# Reshaping a helical minibinder against YtxJ

The starting design is an 84-residue minibinder that lays its second and third helices against the bacterial bacillithiol system redox-active protein YtxJ.

Target sequence: MVHSCKTLADFEQLQQNSYHKPVFLFKHSSICPVSSRAWQEFKQFLSANPTYEYWRVLAVEDRALSRQIAEICGVTHQSPQVILFHQGQAIWHQSHLYITSEALLQAVQSLIPSTR

Starting design: DEEKRRILRRFRDYLMRNYFPGQSEEIRELLRGFLRYILEAILNGDEELFEDVLEEMREFLEFMGIDPEGVLRDLRRAWRRYSQ

The predicted pose of the binder on its target:
Amino acid sequence: MVHSCKTLADFEQLQQNSYHKPVFLFKHSSICPVSSRAWQEFKQFLSANPTYEYWRVLAVEDRALSRQIAEICGVTHQSPQVILFHQGQAIWHQSHLYITSEALLQAVQSLIPSTR
Amino acid sequence: DEEKRRILRRFRDYLMRNYFPGQSEEIRELLRGFLRYILEAILNGDEELFEDVLEEMREFLEFMGIDPEGVLRDLRRAWRRYSQ
Repeated sequence: MVHSCKTLADFEQLQQNSYHKPVFLFKHSSICPVSSRAWQEFKQFLSANPTYEYWRVLAVEDRALSRQIAEICGVTHQSPQVILFHQGQAIWHQSHLYITSEALLQAVQSLIPSTR
Repeated sequence: DEEKRRILRRFRDYLMRNYFPGQSEEIRELLRGFLRYILEAILNGDEELFEDVLEEMREFLEFMGIDPEGVLRDLRRAWRRYSQ
């Protein structure tokens, strides 16, 4: 299940949820073939790892929100981009061709060892 | 007309040869994807789509370390010439 991030309140909710489990936010552009490819990788990861929380924001249709998220979380805007939130903070991000199922797995696995 | 479509397809092939000959087939397929949207926007006179995809392509080219100025300038020239 991928939640839609359409407002700042939605973004605040995903940040709050990241205190309970890792939360991934995907910045997606429907007019970008790189984003479409990265989205397939993201969905494959979600299918294999359904217990994390997944959100999507539209970089073109919701440009102002997407840029505001970058300012709030301190991650320079790119599209496509995935940001991993933990305890309310952006702790990892990746962009463009580097968005792969392997990269997503490594990012979330880095949290598990560090919490022990 | 089908003639404009043929001209734009030849233009796409020229852009790929001139600006991206050293890229892997994987990267070239992604670049053709951008060009498809851009040329579709030119065919339909859709300026909003044209500008949005052009910006997305710029961001990708910059990420790849490819200077976007030449290809973007050629695309804007094609917009001015064929988007009517």

The binder's Leu30, Phe34, Tyr37, Asp52, Val53 and Glu56 gather around the target's Ile31, Cys32, Pro33 and Val34, where a loop runs into a helix. Binder Phe60 bridges target Val34 and Leu97, and binder Phe63 rests on target His96 and Tyr98. The binder's Glu26, Asp52 and Glu59 form salt bridges with the target's Arg37, Arg63 and Arg67, respectively.

Every structure and outcome here is a computed prediction, with no laboratory measurement behind it. Each design is made from the running best and compared with it.

## 1. F60M

Phe60, on the binder's third helix, packs between target Val34 and Leu97. With methionine there, the design is a poorer predicted binder and has no reliable placement on the target. Methionine is hydrophobic but flexible, and probably cannot supply the ring's broad packing surface. Phe60 stays.

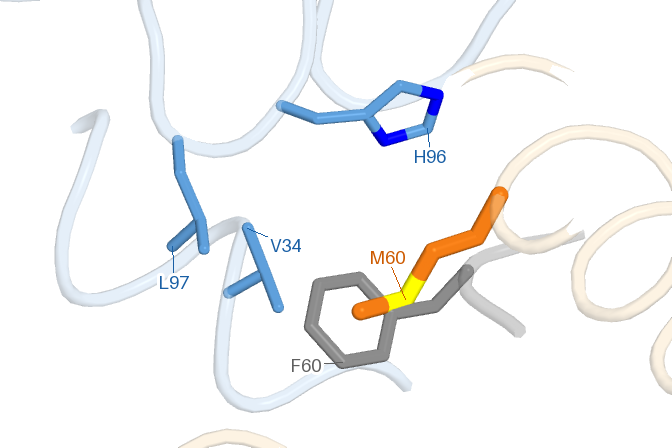
F60M beside target Val34, His96 and Leu97, with the old side chain gray, the new one orange and target residues blue. Each close-up shows one of several predicted models, with close polar atoms joined by dashes; only those that persist from model to model count as bonds in the text.

## 2. Y37L

Tyr37, on the second helix, lies against target Ile31. Shortening it to leucine leaves predicted binding about the same. The leucine only grazes target Ile31 and Pro33, suggesting that the ring contributes little in this setting. The starting design remains the running best.

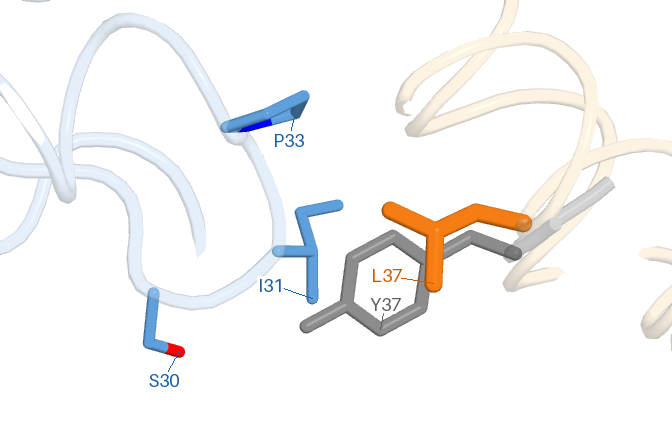
Y37L with target Ser30, Ile31 and Pro33.

## 3. L30V

This replacement trims a second-helix leucine that touches target Pro33, Val34 and Leu97. The calculation has no real preference, and Leu30 is retained. Valine reaches only target Val34, while binder Phe34 loses its contact with that residue and binder Asp52 loses its salt bridge. The contacts do not explain why these losses cost so little.

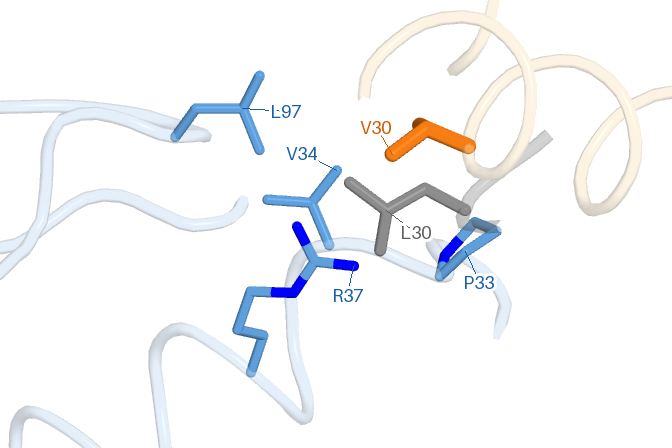
L30V with target Pro33, Val34, Arg37 and Leu97.

## 4. L30F, F34Y and E59D

Binder Leu30 and Phe34 share target Pro33 and Val34, with Leu30 also reaching Leu97 and Phe34 reaching Cys32. On the third helix, Glu59 pairs with target Arg67. The three replacements together are disfavored by the calculation and are dropped.

No dependable pose emerges. Extra bulk at 30, a hydroxyl in a nonpolar contact at 34 or a shorter acid at 59 could each be responsible.

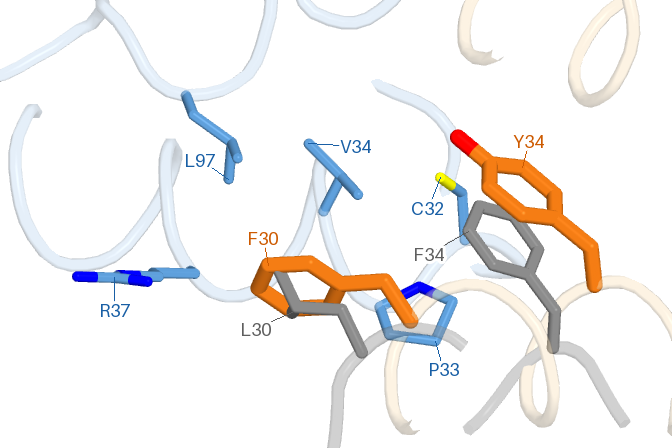
L30F and F34Y with target Cys32, Pro33, Val34, Arg37 and Leu97.

## 5. E26L

Glu26, on the second helix, forms a salt bridge with target Arg37. Leucine in its place makes a better predicted binder, which becomes the running best.

Leu26 packs against the same arginine. An exposed ion pair often gains little because both partners are already well hydrated, so covering the arginine's hydrocarbon stem may be worth more than matching its charge.

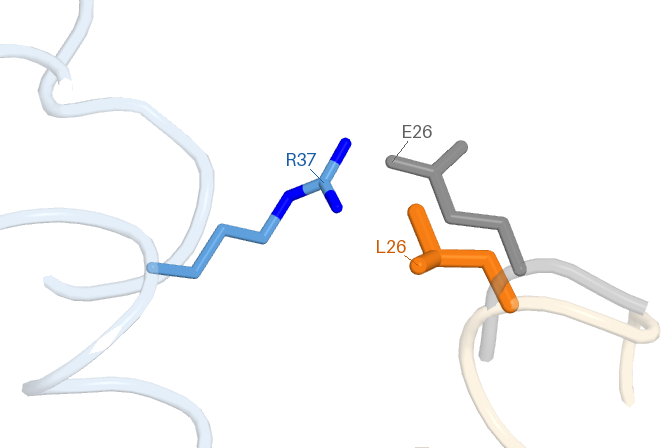
E26L beside target Arg37.

## 6. E55F

Glu55, on the third helix, only brushes target Arg63 and Arg67. The phenylalanine design is a poorer predicted binder and is set aside. Its ring finds no lasting contact with the target, so the replacement probably gives up a helpful negative charge near two arginines for no return in packing.

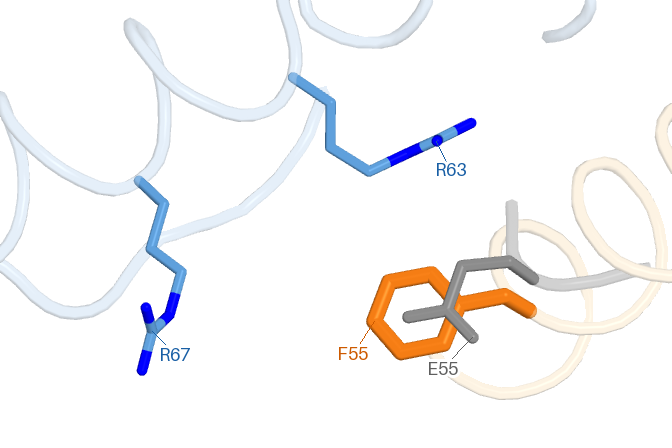
E55F with target Arg63 and Arg67.

## 7. E56H

Glu56, on the third helix, packs against target Ile31 without a salt bridge. The calculation strongly favors histidine here, and this design becomes the running best.

His56 hydrogen-bonds to target Ser29 and packs on Ser29, Ile31 and Cys32. Binder Tyr37 also gains a hydrogen bond to the backbone of target Ser30 and a contact with Pro33, although binder Asp52 loses touch with target Val60. A compact ring that can both pack and hydrogen-bond likely suits this loop better than a carboxylate, which is costly to strip of water.

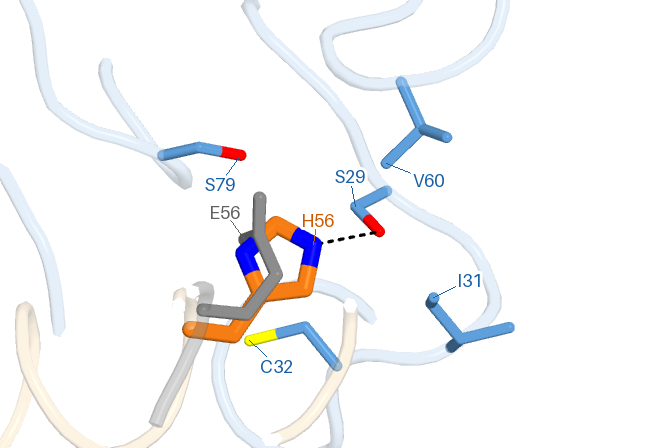
E56H with target Ser29, Ile31, Cys32, Val60 and Ser79.

## 8. F60I

In the running best, binder Phe60 touches target Val34, His96 and Leu97. Isoleucine makes a far poorer predicted binder, with no trustworthy pose, and is not kept. Taken with the methionine result, this suggests that hydrophobicity alone is insufficient and that the site needs the ring's reach and flat shape.

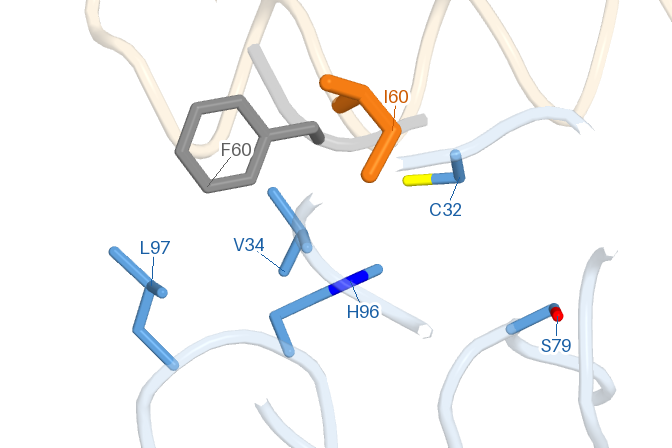
F60I with target Cys32, Val34, Ser79, His96 and Leu97.

## 9. L30K, V53L and E55Y

Binder Leu30 covers target Pro33, Val34 and Leu97, and binder Val53 touches target Ile31. Glu55 by now forms salt bridges with target Arg63 and Arg67. Replacing all three is heavily disfavored by the calculation, so the running best stands.

The complex cannot be placed with confidence. Putting a charge on a nonpolar patch, crowding Ile31 and removing the salt bridges are all plausible costs that this design cannot separate.

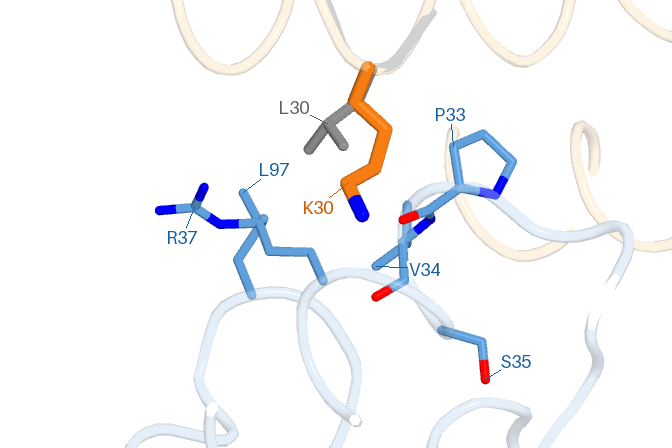
L30K, laid onto the earlier design's pose, with target Pro33, Val34, Ser35, Arg37 and Leu97.

## 10. H56W

Binder His56 hydrogen-bonds to target Ser29 and nestles against Ile31 and Cys32. With tryptophan, the design is a much poorer predicted binder and yields no convincing complex. The indole is probably too large for the space and cannot reproduce histidine's hydrogen-bond geometry. His56 stays.

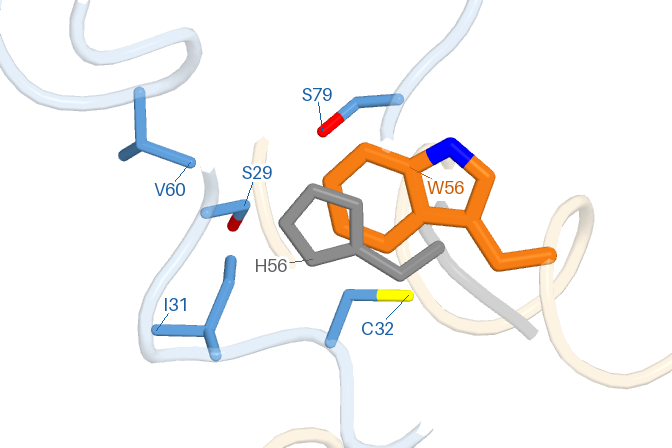
H56W with target Ser29, Ile31, Cys32, Val60 and Ser79.

## 11. F34L

The ring of binder Phe34 spans target Cys32, Pro33 and Val34. The calculation strongly disfavors leucine here and finds no reliable pose, so the ring is retained. Aromatic faces pack well against proline, and a smaller, branched side chain likely covers this ridge less effectively.

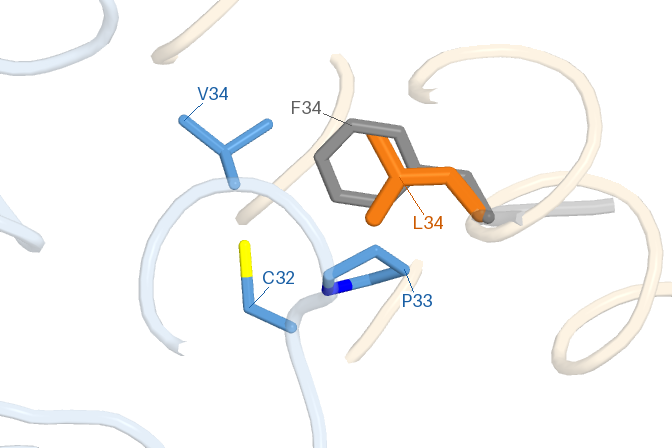
F34L with target Cys32, Pro33 and Val34.

## 12. E59Q, M64L and G70E

On the third helix, Glu59 pairs with target Arg67 and Met64 touches target Leu97. Gly70, on the fourth helix, has no stable target contact. The combination is a better predicted binder, and all three replacements enter the running best.

Gln59 exchanges the salt bridge for a hydrogen bond to the backbone of target Ser79, while neither Leu64 nor Glu70 keeps hold of the target. Binder Phe63 gains target Leu97 and loses Ser95, and binder Leu30 loses Leu97. The new hydrogen bond may help, but so might a steadier fourth helix without glycine, and no single replacement can be credited.

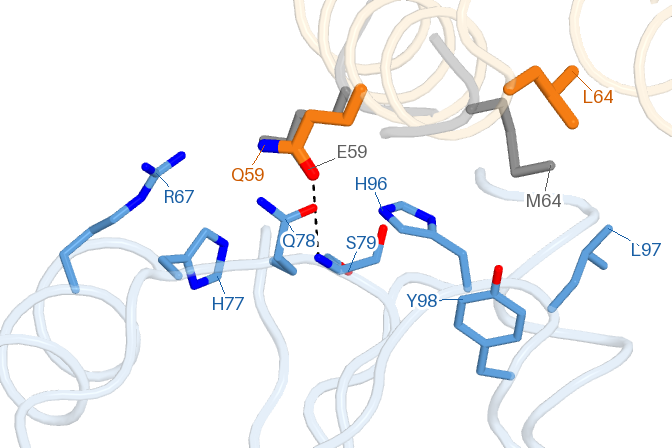
E59Q and M64L with target Arg67, Ser79, His96, Leu97 and Tyr98.

## 13. V53I, L61M and E62R

All three positions lie on the third helix, where Val53 touches target Ile31 and neither Leu61 nor Glu62 engages the target consistently. This design is disfavored by the calculation and is not carried forward.

Ile53 still packs on Ile31, and the other two remain out of steady contact. Binder Tyr37, however, loses its hydrogen bond to the target's Ser30 backbone. A small shift in helix packing could account for that, though which replacement would cause it is unclear.

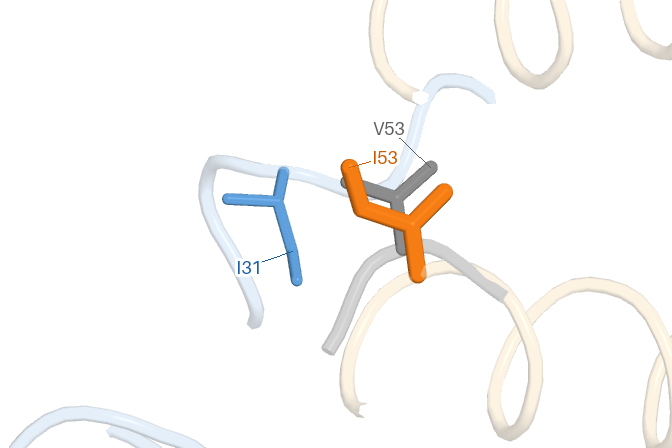
V53I beside target Ile31.

## 14. F34L, Y37F and V53I

Binder Phe34 covers target Cys32, Pro33 and Val34. Binder Tyr37 and Val53 both touch target Ile31, and Tyr37 also hydrogen-bonds to the Ser30 backbone. The result is a far poorer predicted binder, leaving the running best unchanged.

Leu34 keeps target Cys32 and Pro33 but misses Val34. Phe37 packs on Ile31 and Pro33 but has no hydroxyl for the hydrogen bond. Ile53 stays on Ile31, and binder Asp52 regains target Val60. Since F34L alone was strongly disfavored earlier, it may explain much of the drop.

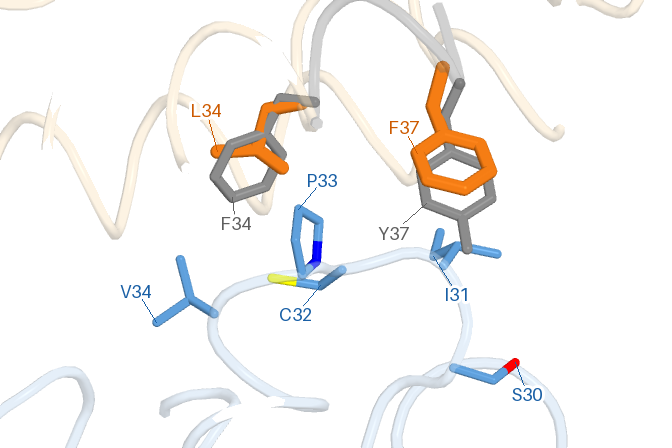
F34L and Y37F with target Ser30, Ile31, Cys32, Pro33 and Val34.

## 15. G33T, L49Q and F60Y

Gly33, on the second helix, just skims target Pro33. On the third, Leu49 packs on target Ile31 and Phe60 on Val34 and Leu97. The calculation disfavors this set, and none of it is kept.

Thr33 now packs on the proline, Tyr60 touches target Val34, His96 and Leu97, and binder Leu30 recovers Leu97. Against that, Gln49 lets go of Ile31 and binder Tyr37 loses its backbone hydrogen bond. Those losses may outweigh the added packing, but the tyrosine's own effect remains unknown.

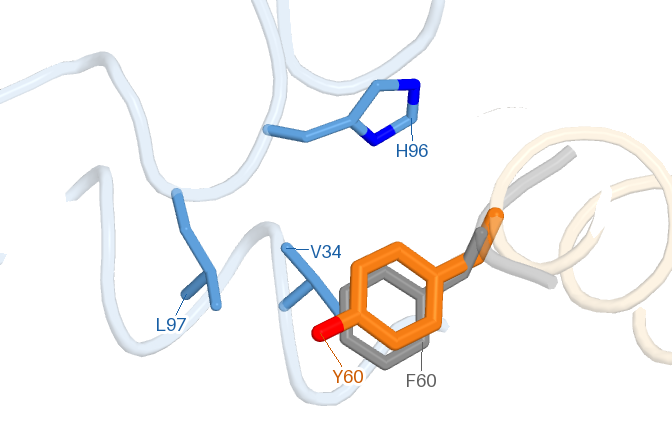
F60Y with target Val34, His96 and Leu97.

## 16. F63L

Phe63, on the third helix, lies across target His96, Leu97 and Tyr98. Leucine gives a much poorer predicted binder, so phenylalanine stays.

Leu63 retains His96 and Tyr98 but loses Leu97, and binder Gln59 loses its hydrogen bond to the target's Ser79 backbone. The broad ring probably seats this end of the helix, helping its neighbor stay in position.

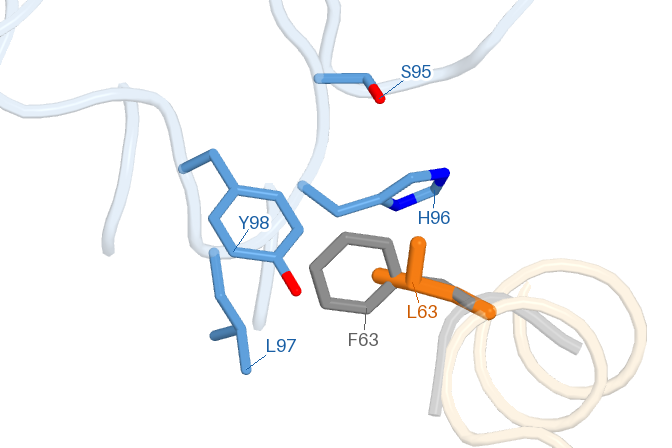
F63L with target Ser95, His96, Leu97 and Tyr98.

## 17. L30K

Binder Leu30 now packs on target Pro33, Val34 and Arg37. Lysine, this time as the only replacement, is strongly disfavored by the calculation and leaves no credible pose. Because valine was tolerated, the likely problem is a positive charge on a nonpolar patch beside an arginine. This could also account for design 9, and Leu30 is retained.

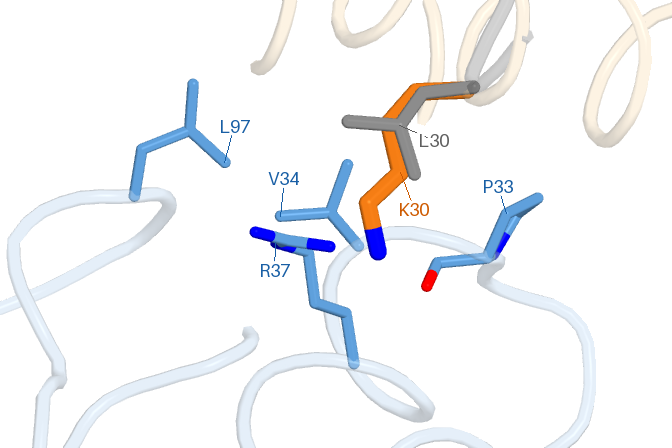
L30K, laid onto the earlier design's pose, with target Pro33, Val34, Arg37 and Leu97.

## 18. Q84N

Gln84, the binder's C-terminal residue, has no persistent contact with the target. With asparagine, predicted binding is essentially unchanged. The shorter amide is also clear of the interface, which probably explains the indifference, and the running best stands.

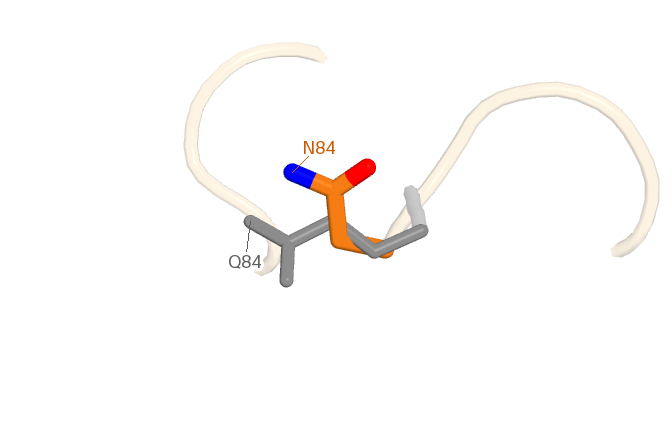
Q84N, with no target residue near enough to draw.

## 19. D74R

Asp74 sits on the fourth helix and makes no regular target contact. Reversing its charge is neither favored nor disfavored by the calculation. Arg74 finds no partner on the target either, so charge seems to matter little here, and Asp74 stays.

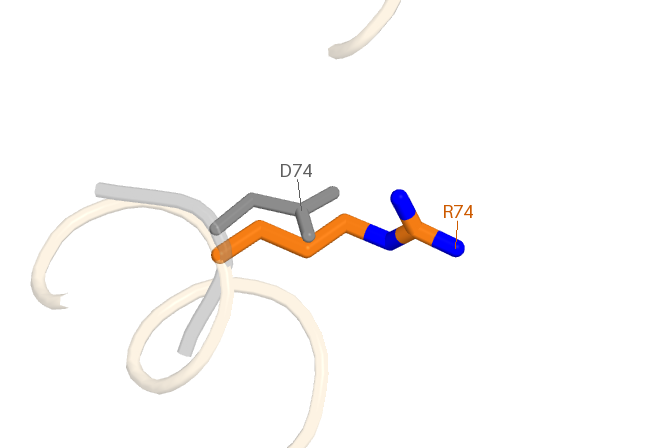
D74R, with no target residue within drawing range.

## The final design and what YtxJ wants

The overall best is design 12, which carries E26L, E56H, E59Q, M64L and G70E. It is a far better predicted binder than the start, and its interface is modelled with confidence.

Final design: DEEKRRILRRFRDYLMRNYFPGQSELIRELLRGFLRYILEAILNGDEELFEDVLEHMRQFLEFLGIDPEEVLRDLRRAWRRYSQ

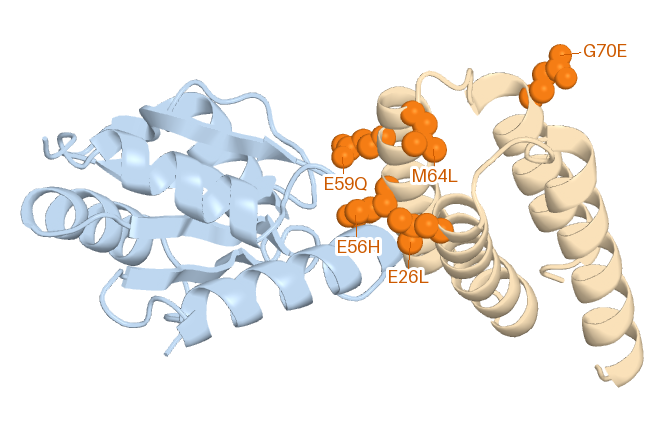
The whole final complex, with the target pale blue, the binder pale orange and side chains that differ from the start shown as orange spheres.

The predictions favor three phenylalanines on the binder: Phe34 over target Cys32, Pro33 and Val34, Phe60 between Val34 and Leu97, and Phe63 across His96, Leu97 and Tyr98. Every non-aromatic replacement tried at these positions is disfavored. Around them, binder position 30 suits a nonpolar residue such as leucine or valine, and position 26 does better packing leucine on target Arg37 than offering it an acid. Binder Leu49, Val53 and Tyr37 surround target Ile31, though their individual worth is less certain.

Among polar contacts, the clearest preference is for histidine at binder position 56, which in the final model hydrogen-bonds to target Ser29 and Ser79. Binder Tyr37 and Gln59 add hydrogen bonds to the target's backbone at Ser30 and Ser79, and several disfavored designs lose one of them. Binder Asp52 and Glu55 supply negative charge near the target's Arg63.

The predictions argue against shrinking the three rings, or placing lysine at 30, phenylalanine at 55 or tryptophan at 56. Overall, they favor a binder with aromatic cover for the target's nonpolar patch and compact hydrogen-bonding side chains beside its serine-bearing loops.